The target is a DUF6881 domain-containing protein from Streptomyces.

Target sequence: MRYWKVRWHHEFAEEPIAIYSEIGPDDYETRRVEEFGDGRLGWADQDREHGGTSLAYTEFGDIEEVREQPEFSALVITEREFDAVWRRAVESS

Starting antibody Fv, with its heavy chain (HC) and light chain (LC) each numbered sequentially: VH: QVQLVQSGAEVKKPGASVKVSCKAFGYTSTFYGSHWVRQAPGQGLEWVGWIDIVRGKTNYAQKFQGRVTMTRDTSISTAYMELSRLRSDDTAVYYCARTFWTSNRFYIWGQGTMVTVSS VL: DIQMTQSPSSVSASVGDRVTIACRASESIRLRLNWYQQRPGKAPQLLIYAASKLYSGVPSRFSGSGSGTDFTLTINSLQPEDFATYYCQQSLRSPFTFGGGTKLEIK

All the structures and binding outcomes here are computed predictions, not measurements.

Think of the first mutation, LC R32N in CDR-L1, as a large upgrade to predicted binding. The original arginine lies against target E49 and S54, forms a salt bridge with E49 and hydrogen-bonds to the backbone of target L55. The much shorter asparagine trades all of that for a hydrogen bond to E49.

That looks like a poor exchange until we check the rest of the interface. LC R30 now rests against target E49 and hydrogen-bonds to the backbone of target D47, while HC T99 gains a hydrogen bond to target Y57. A smaller residue may let the surrounding loops settle into a better fit. This variant becomes the baseline, the design on which further mutations are made and against which they are judged.

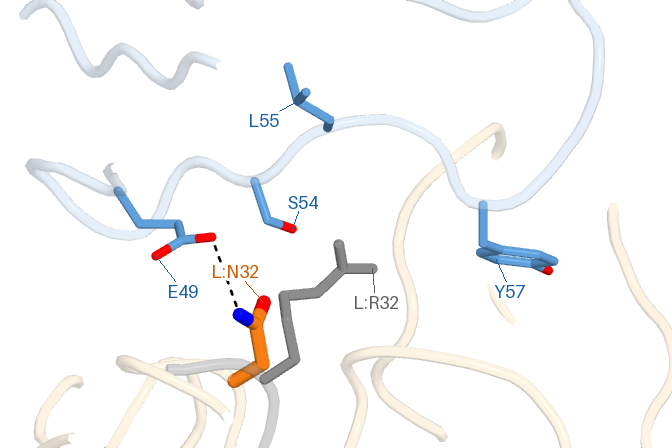
LC R32N, with the old side chain in gray, the new one in orange, and target E49, S54, L55 and Y57 in blue. In every panel, a dashed line is a polar contact in that particular model; only those that persist from model to model count as bonds in the text.

The predicted outcome of LC R30H, in the same loop, is a large loss of binding to the target. Arginine here lies along target D47 and E49, pairs its positive charge with E49 and donates a hydrogen bond to the D47 backbone. Histidine only grazes those residues. It is shorter and mostly uncharged at neutral pH, so it probably lacks both the reach and the charge that this acidic patch calls for. The baseline keeps its arginine.

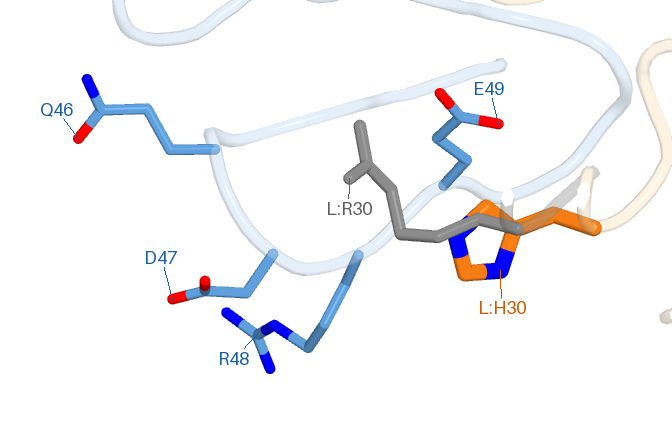
LC R30H beside target Q46, D47, R48 and E49.

Versus the baseline, LC R30L is predicted to bind worse. Leucine stays in contact with target D47 and E49, and the backbone of neighboring LC L31 picks up a hydrogen bond to E49. But a hydrocarbon side chain cannot supply arginine's salt bridge or its hydrogen bond to the D47 backbone. The retained packing may be why leucine costs less than histidine, though filling the space seems to be only part of the job. The mutation is dropped.

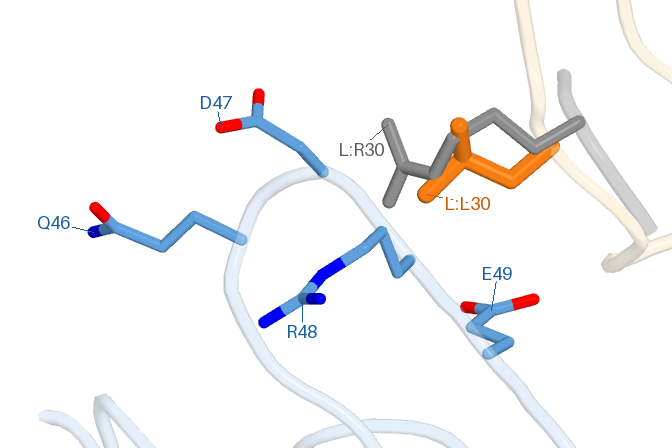
LC R30L with the target stretch from Q46 to E49.

The HC R105E variant, in CDR-H3, loses a great deal of predicted affinity. The arginine forms a salt bridge with target E15, and glutamate puts a negative charge next to that same acidic side chain. Turning an attraction into a repulsion is the likely reason for so large a drop, and HC R105 stays.

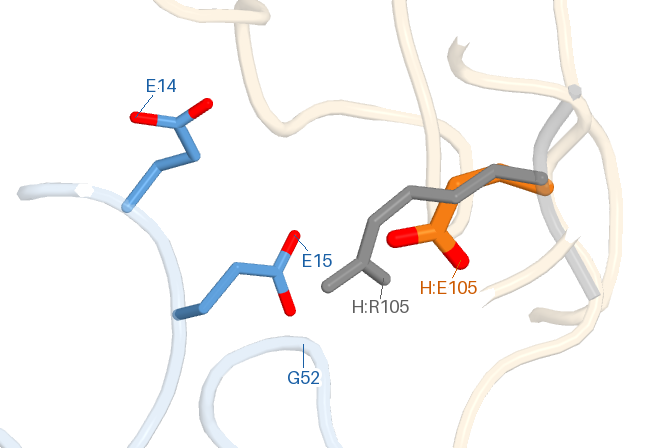
HC R105E near target E14, E15 and G52.

With HC S103V, also in CDR-H3, the modeled complex seems just as tightly bound. Serine makes only glancing contact with target E15 and Y57, and valine just brushes Y57. Elsewhere, LC K53 comes to rest against target G52. Neither serine nor valine does much at the interface, which may explain why swapping a small polar residue for a small hydrophobic one matters so little. The baseline is unchanged.

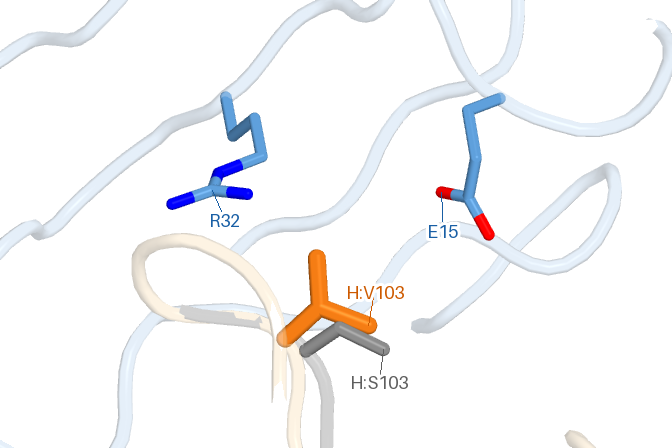
HC S103V with target E15 and R32.

HC W50L, in CDR-H2, comes out about equivalent to the baseline in predicted binding. Tryptophan's broad ring covers target Y57 and T58, whereas leucine reaches only Y57. The hydrogen bond from HC T99 to Y57 also disappears, while HC Y27 gains contact with target H10. A smaller hydrophobic side chain appears to be enough here, or the losses and the gain may offset each other. The tryptophan is retained.

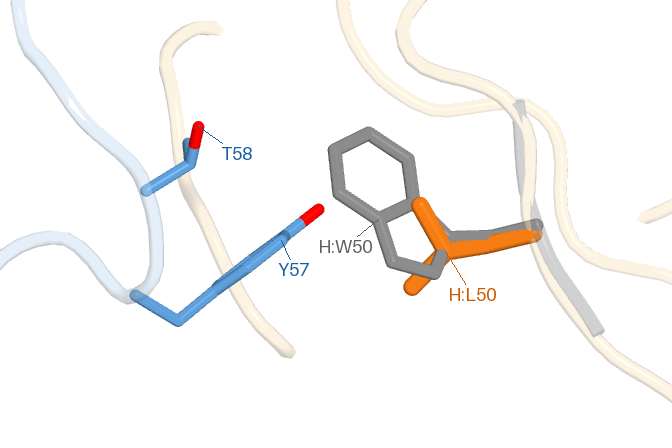
HC W50L next to target Y57 and T58.

Think of LC L31F, back in CDR-L1, as a downgrade to predicted binding. Leucine sits against target E49, but phenylalanine, despite being larger, hardly meets it. A new contact between LC K53 and target G51 does not make up the difference. The rigid, flat ring may be unable to tuck in where the branched leucine does, so extra size brings no extra contact. Leucine stays in the baseline.

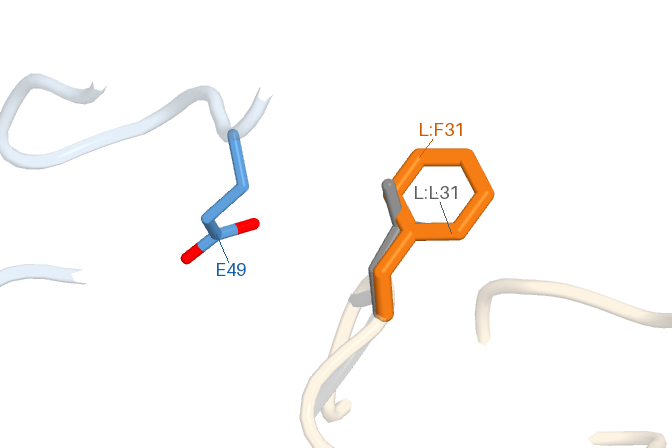
LC L31F beside target E49.

The computed outcome of HC Y32G, in CDR-H1, is no real change in binding. Although this tyrosine touches target F72 in the starting design, it has no lasting target contact in the current baseline, and neither does glycine. LC K53 again picks up a contact with target G52. Removing a whole aromatic ring probably costs so little because the interface is not relying on it. The mutation is not carried forward.

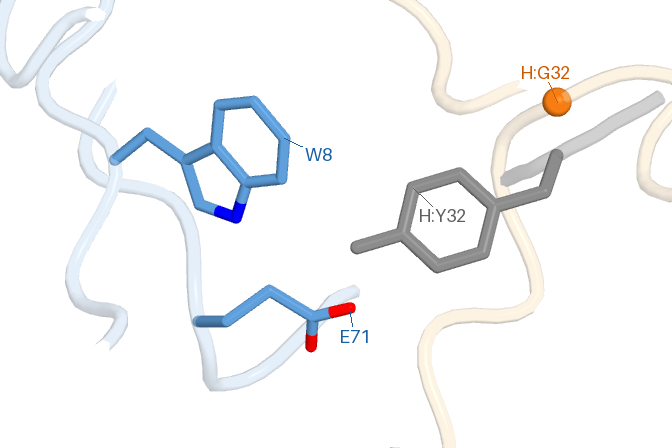
HC Y32G with target W8 and E71.

Compared with the baseline, HC F31W is predicted to bind about equally well. This CDR-H1 phenylalanine nestles against target V66, Q69 and F72. Tryptophan keeps the hydrophobic partners, V66 and F72, and loses the polar Q69. Either aromatic side chain seems able to cover the nonpolar part of this patch, with no advantage for the larger one. Phenylalanine remains.

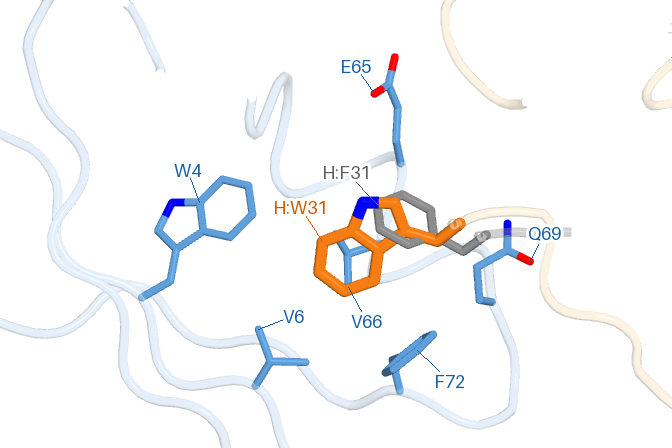
HC F31W among target W4, V6, E65, V66, Q69 and F72.

The LC R30F variant shows a steep fall in predicted affinity. Here the prediction cannot place the antibody reliably on the target, so there are no trustworthy new contacts to explain the result. Phenylalanine could not reproduce arginine's salt bridge with target E49 or its hydrogen bond to the D47 backbone. That fits the histidine and leucine results, but it is an inference from chemistry alone. LC R30 is kept.

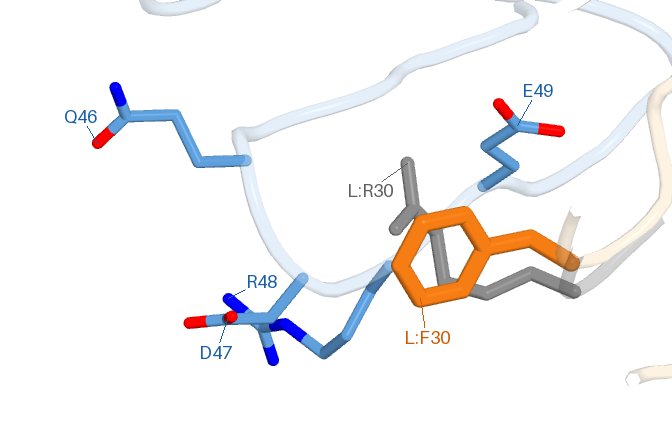
LC R30F shown with target Q46, D47, R48 and E49.

With LC K53Y, in CDR-L2, the modeled complex seems more tightly bound. Lysine holds its positive charge close to another, that of target R40. Tyrosine removes this pairing and lies against target G51 and G52, while HC T30 gains contact with target E71. Glycines have no side chain to shield their backbone, which makes them a good surface for a flat ring. Both the relief of repulsion and the new packing may contribute. LC K53Y joins LC R32N in the baseline.

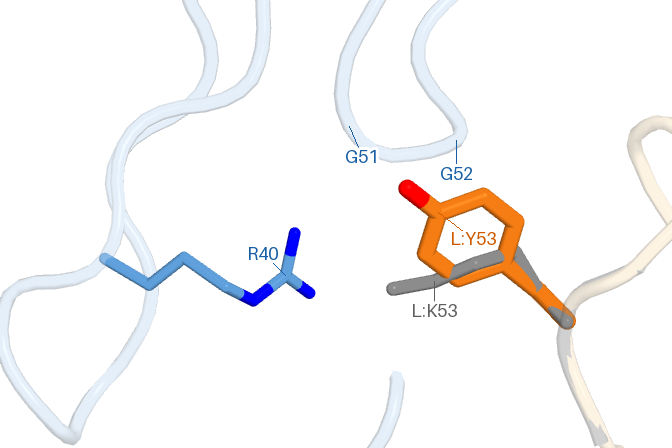
LC K53Y near target R40, G51 and G52.

The outcome of LC N32G is a predicted loss of binding. Asparagine hydrogen-bonds to target E49, while glycine makes no persistent contact. Farther away, HC Y107 loses its contact with target E15, and LC Y55 loses its hydrogen bond to target E14. Taken with LC R32N, this suggests that shrinking the residue helps only up to a point: the position seems to suit a compact side chain that still offers a polar group. Asparagine stays.

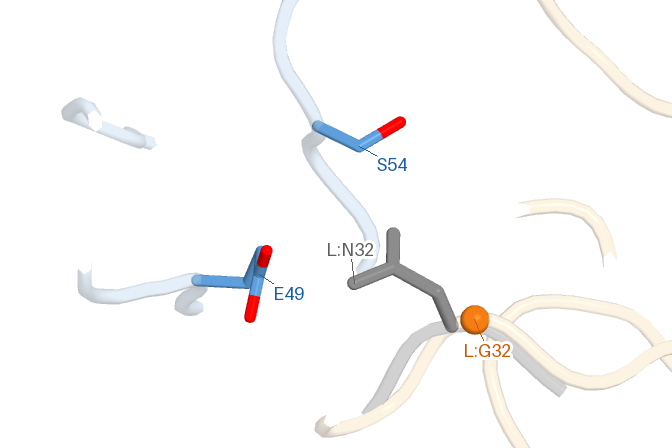
LC N32G beside target E49 and S54.

Against the baseline, LC Y53F is expected to bind about as well. Phenylalanine is tyrosine without the hydroxyl, and it covers target G51 and G52 just as tyrosine does. The hydroxyl therefore seems to add little, and the earlier gain over lysine more likely comes from having an uncharged ring here. The baseline keeps tyrosine.

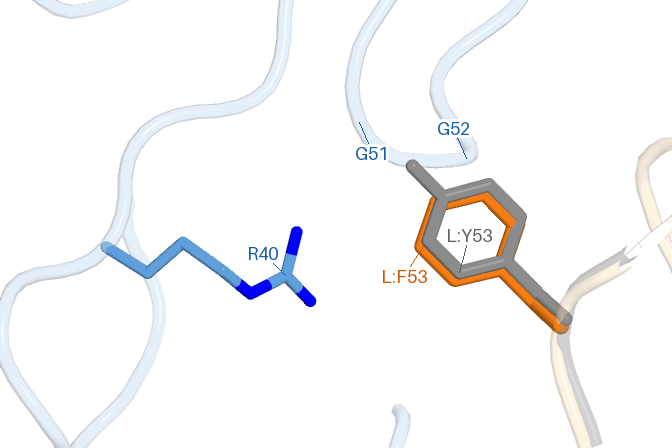
LC Y53F with target R40, G51 and G52.

The LC S94L variant, in CDR-L3, gains predicted affinity. Serine has no stable contact with the target, but leucine reaches the ring of target Y57. HC T99 also settles against Y57, and LC N32 adds a hydrogen bond to target S54. In exchange, HC T30 loses contact with target W8, and HC Y107 loses both its packing and its hydrogen bond with target E15. Enclosing Y57 more fully plausibly outweighs those losses. The baseline now carries LC R32N/K53Y/S94L.

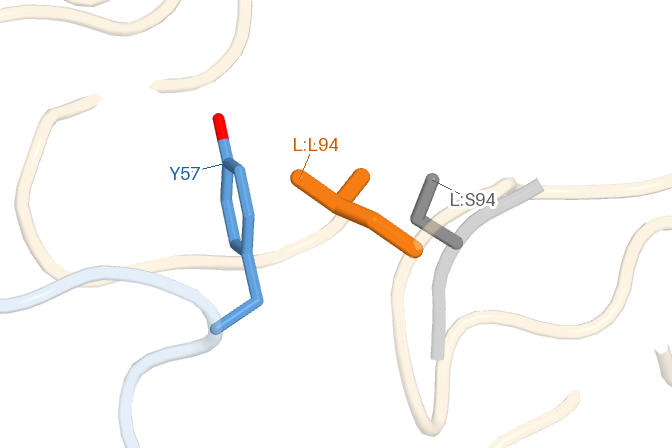
LC S94L next to target Y57.

With LC Y53H, the complex is modeled as about equally tightly bound. Histidine lies on target G51 and G52, as tyrosine does, and adds a hydrogen bond to the G52 backbone. LC Y49 also meets G52 and HC W50 hydrogen-bonds to target Y57, but HC R55 loses its hydrogen bond to the backbone of target E59. These shifts bring no clear net gain, which fits the idea that a largely neutral ring is what counts here. Tyrosine is retained.

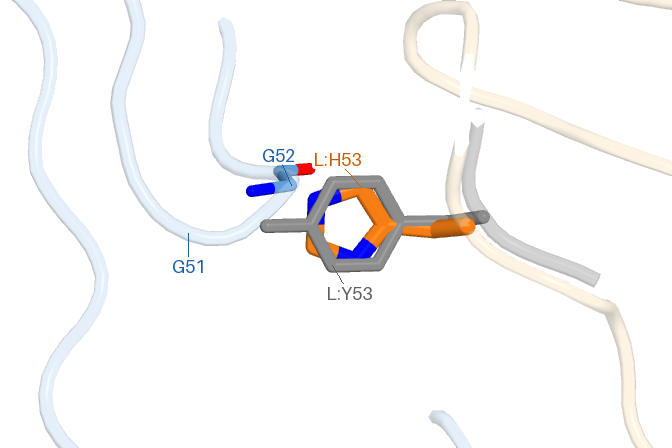
LC Y53H beside target G51 and G52.

HC V54L, in CDR-H2, comes out level with the baseline in computed binding. Valine and leucine both rest against target E65, so the extra carbon finds no new partner. The hydrogen bond from HC R55 to the target E59 backbone is lost here too, without an evident overall cost. Valine stays.

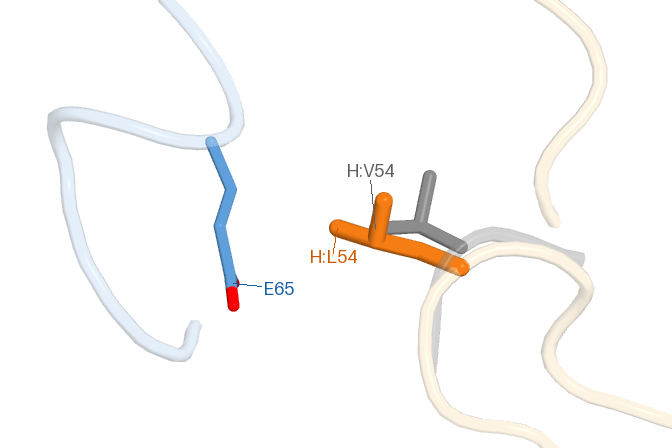
HC V54L next to target E65.

Think of HC N104F, in CDR-H3, as a step down in predicted binding. Asparagine sits against target Y57. Phenylalanine keeps that contact and extends to target A56, while LC S56 gains contact with target E14. These contacts do not explain the loss. A bulky ring might strain the loop or crowd the residues around Y57, but that is only a guess. The mutation is set aside.

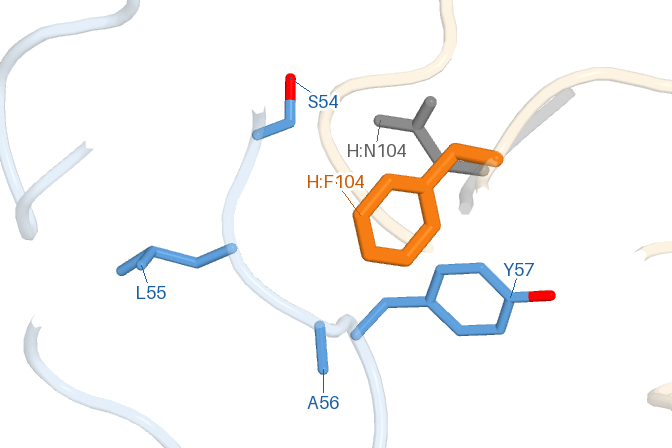
HC N104F with target S54, L55, A56 and Y57.

The best design overall is LC R32N/K53Y/S94L, with the heavy chain unchanged. It is predicted to bind far better than the starting design, and its interface is modeled with confidence.

Final sequence: VH: QVQLVQSGAEVKKPGASVKVSCKAFGYTSTFYGSHWVRQAPGQGLEWVGWIDIVRGKTNYAQKFQGRVTMTRDTSISTAYMELSRLRSDDTAVYYCARTFWTSNRFYIWGQGTMVTVSS VL: DIQMTQSPSSVSASVGDRVTIACRASESIRLNLNWYQQRPGKAPQLLIYAASYLYSGVPSRFSGSGSGTDFTLTINSLQPEDFATYYCQQSLRLPFTFGGGTKLEIK

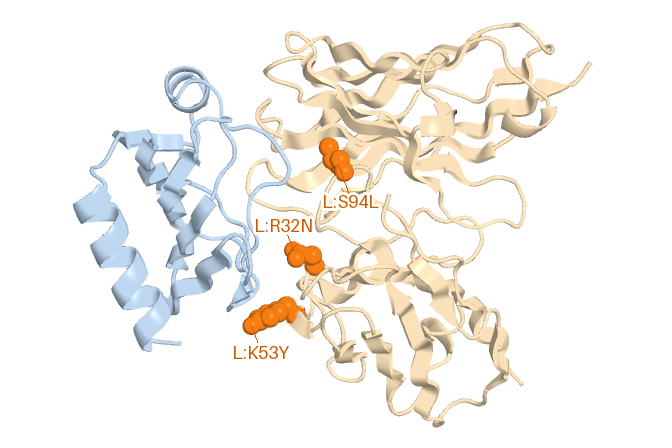
The whole final complex, with the target in pale blue, the antibody in pale orange and the side chains of LC R32N/K53Y/S94L as orange spheres.

So what does this target want from a binder? The predictions favor positive charges facing its acidic residues, above all LC R30 at target D47 and E49, and HC R105 at target E15. Around E49, they also favor leucine at LC 31 and a short, polar asparagine at LC 32. Target G51 and G52 suit a neutral ring at LC 53, where tyrosine, phenylalanine and histidine perform alike. Target Y57 is best surrounded, with a hydrophobic leucine at LC 94 joining LC F96 and HC H35, W50, T99 and N104.

The final model also places HC F100 against target W8 and F12, and HC W101 among target W4, V6, F60, V66 and F72. HC R55 and K57 form salt bridges with target E65 and E59, respectively. These look like places for aromatic and basic side chains, though no variant tests them. There is more latitude at HC 31, 32, 50, 54 and 103, where the mutations tried leave predicted binding about the same.

The predictions argue against replacing LC R30, putting either arginine or glycine at LC 32, and setting like charges beside target E15 or R40. They also disfavor phenylalanine at LC 31 and HC 104. Added bulk is favored in particular spots: a ring across the target's paired glycines, and a leucine against its Y57.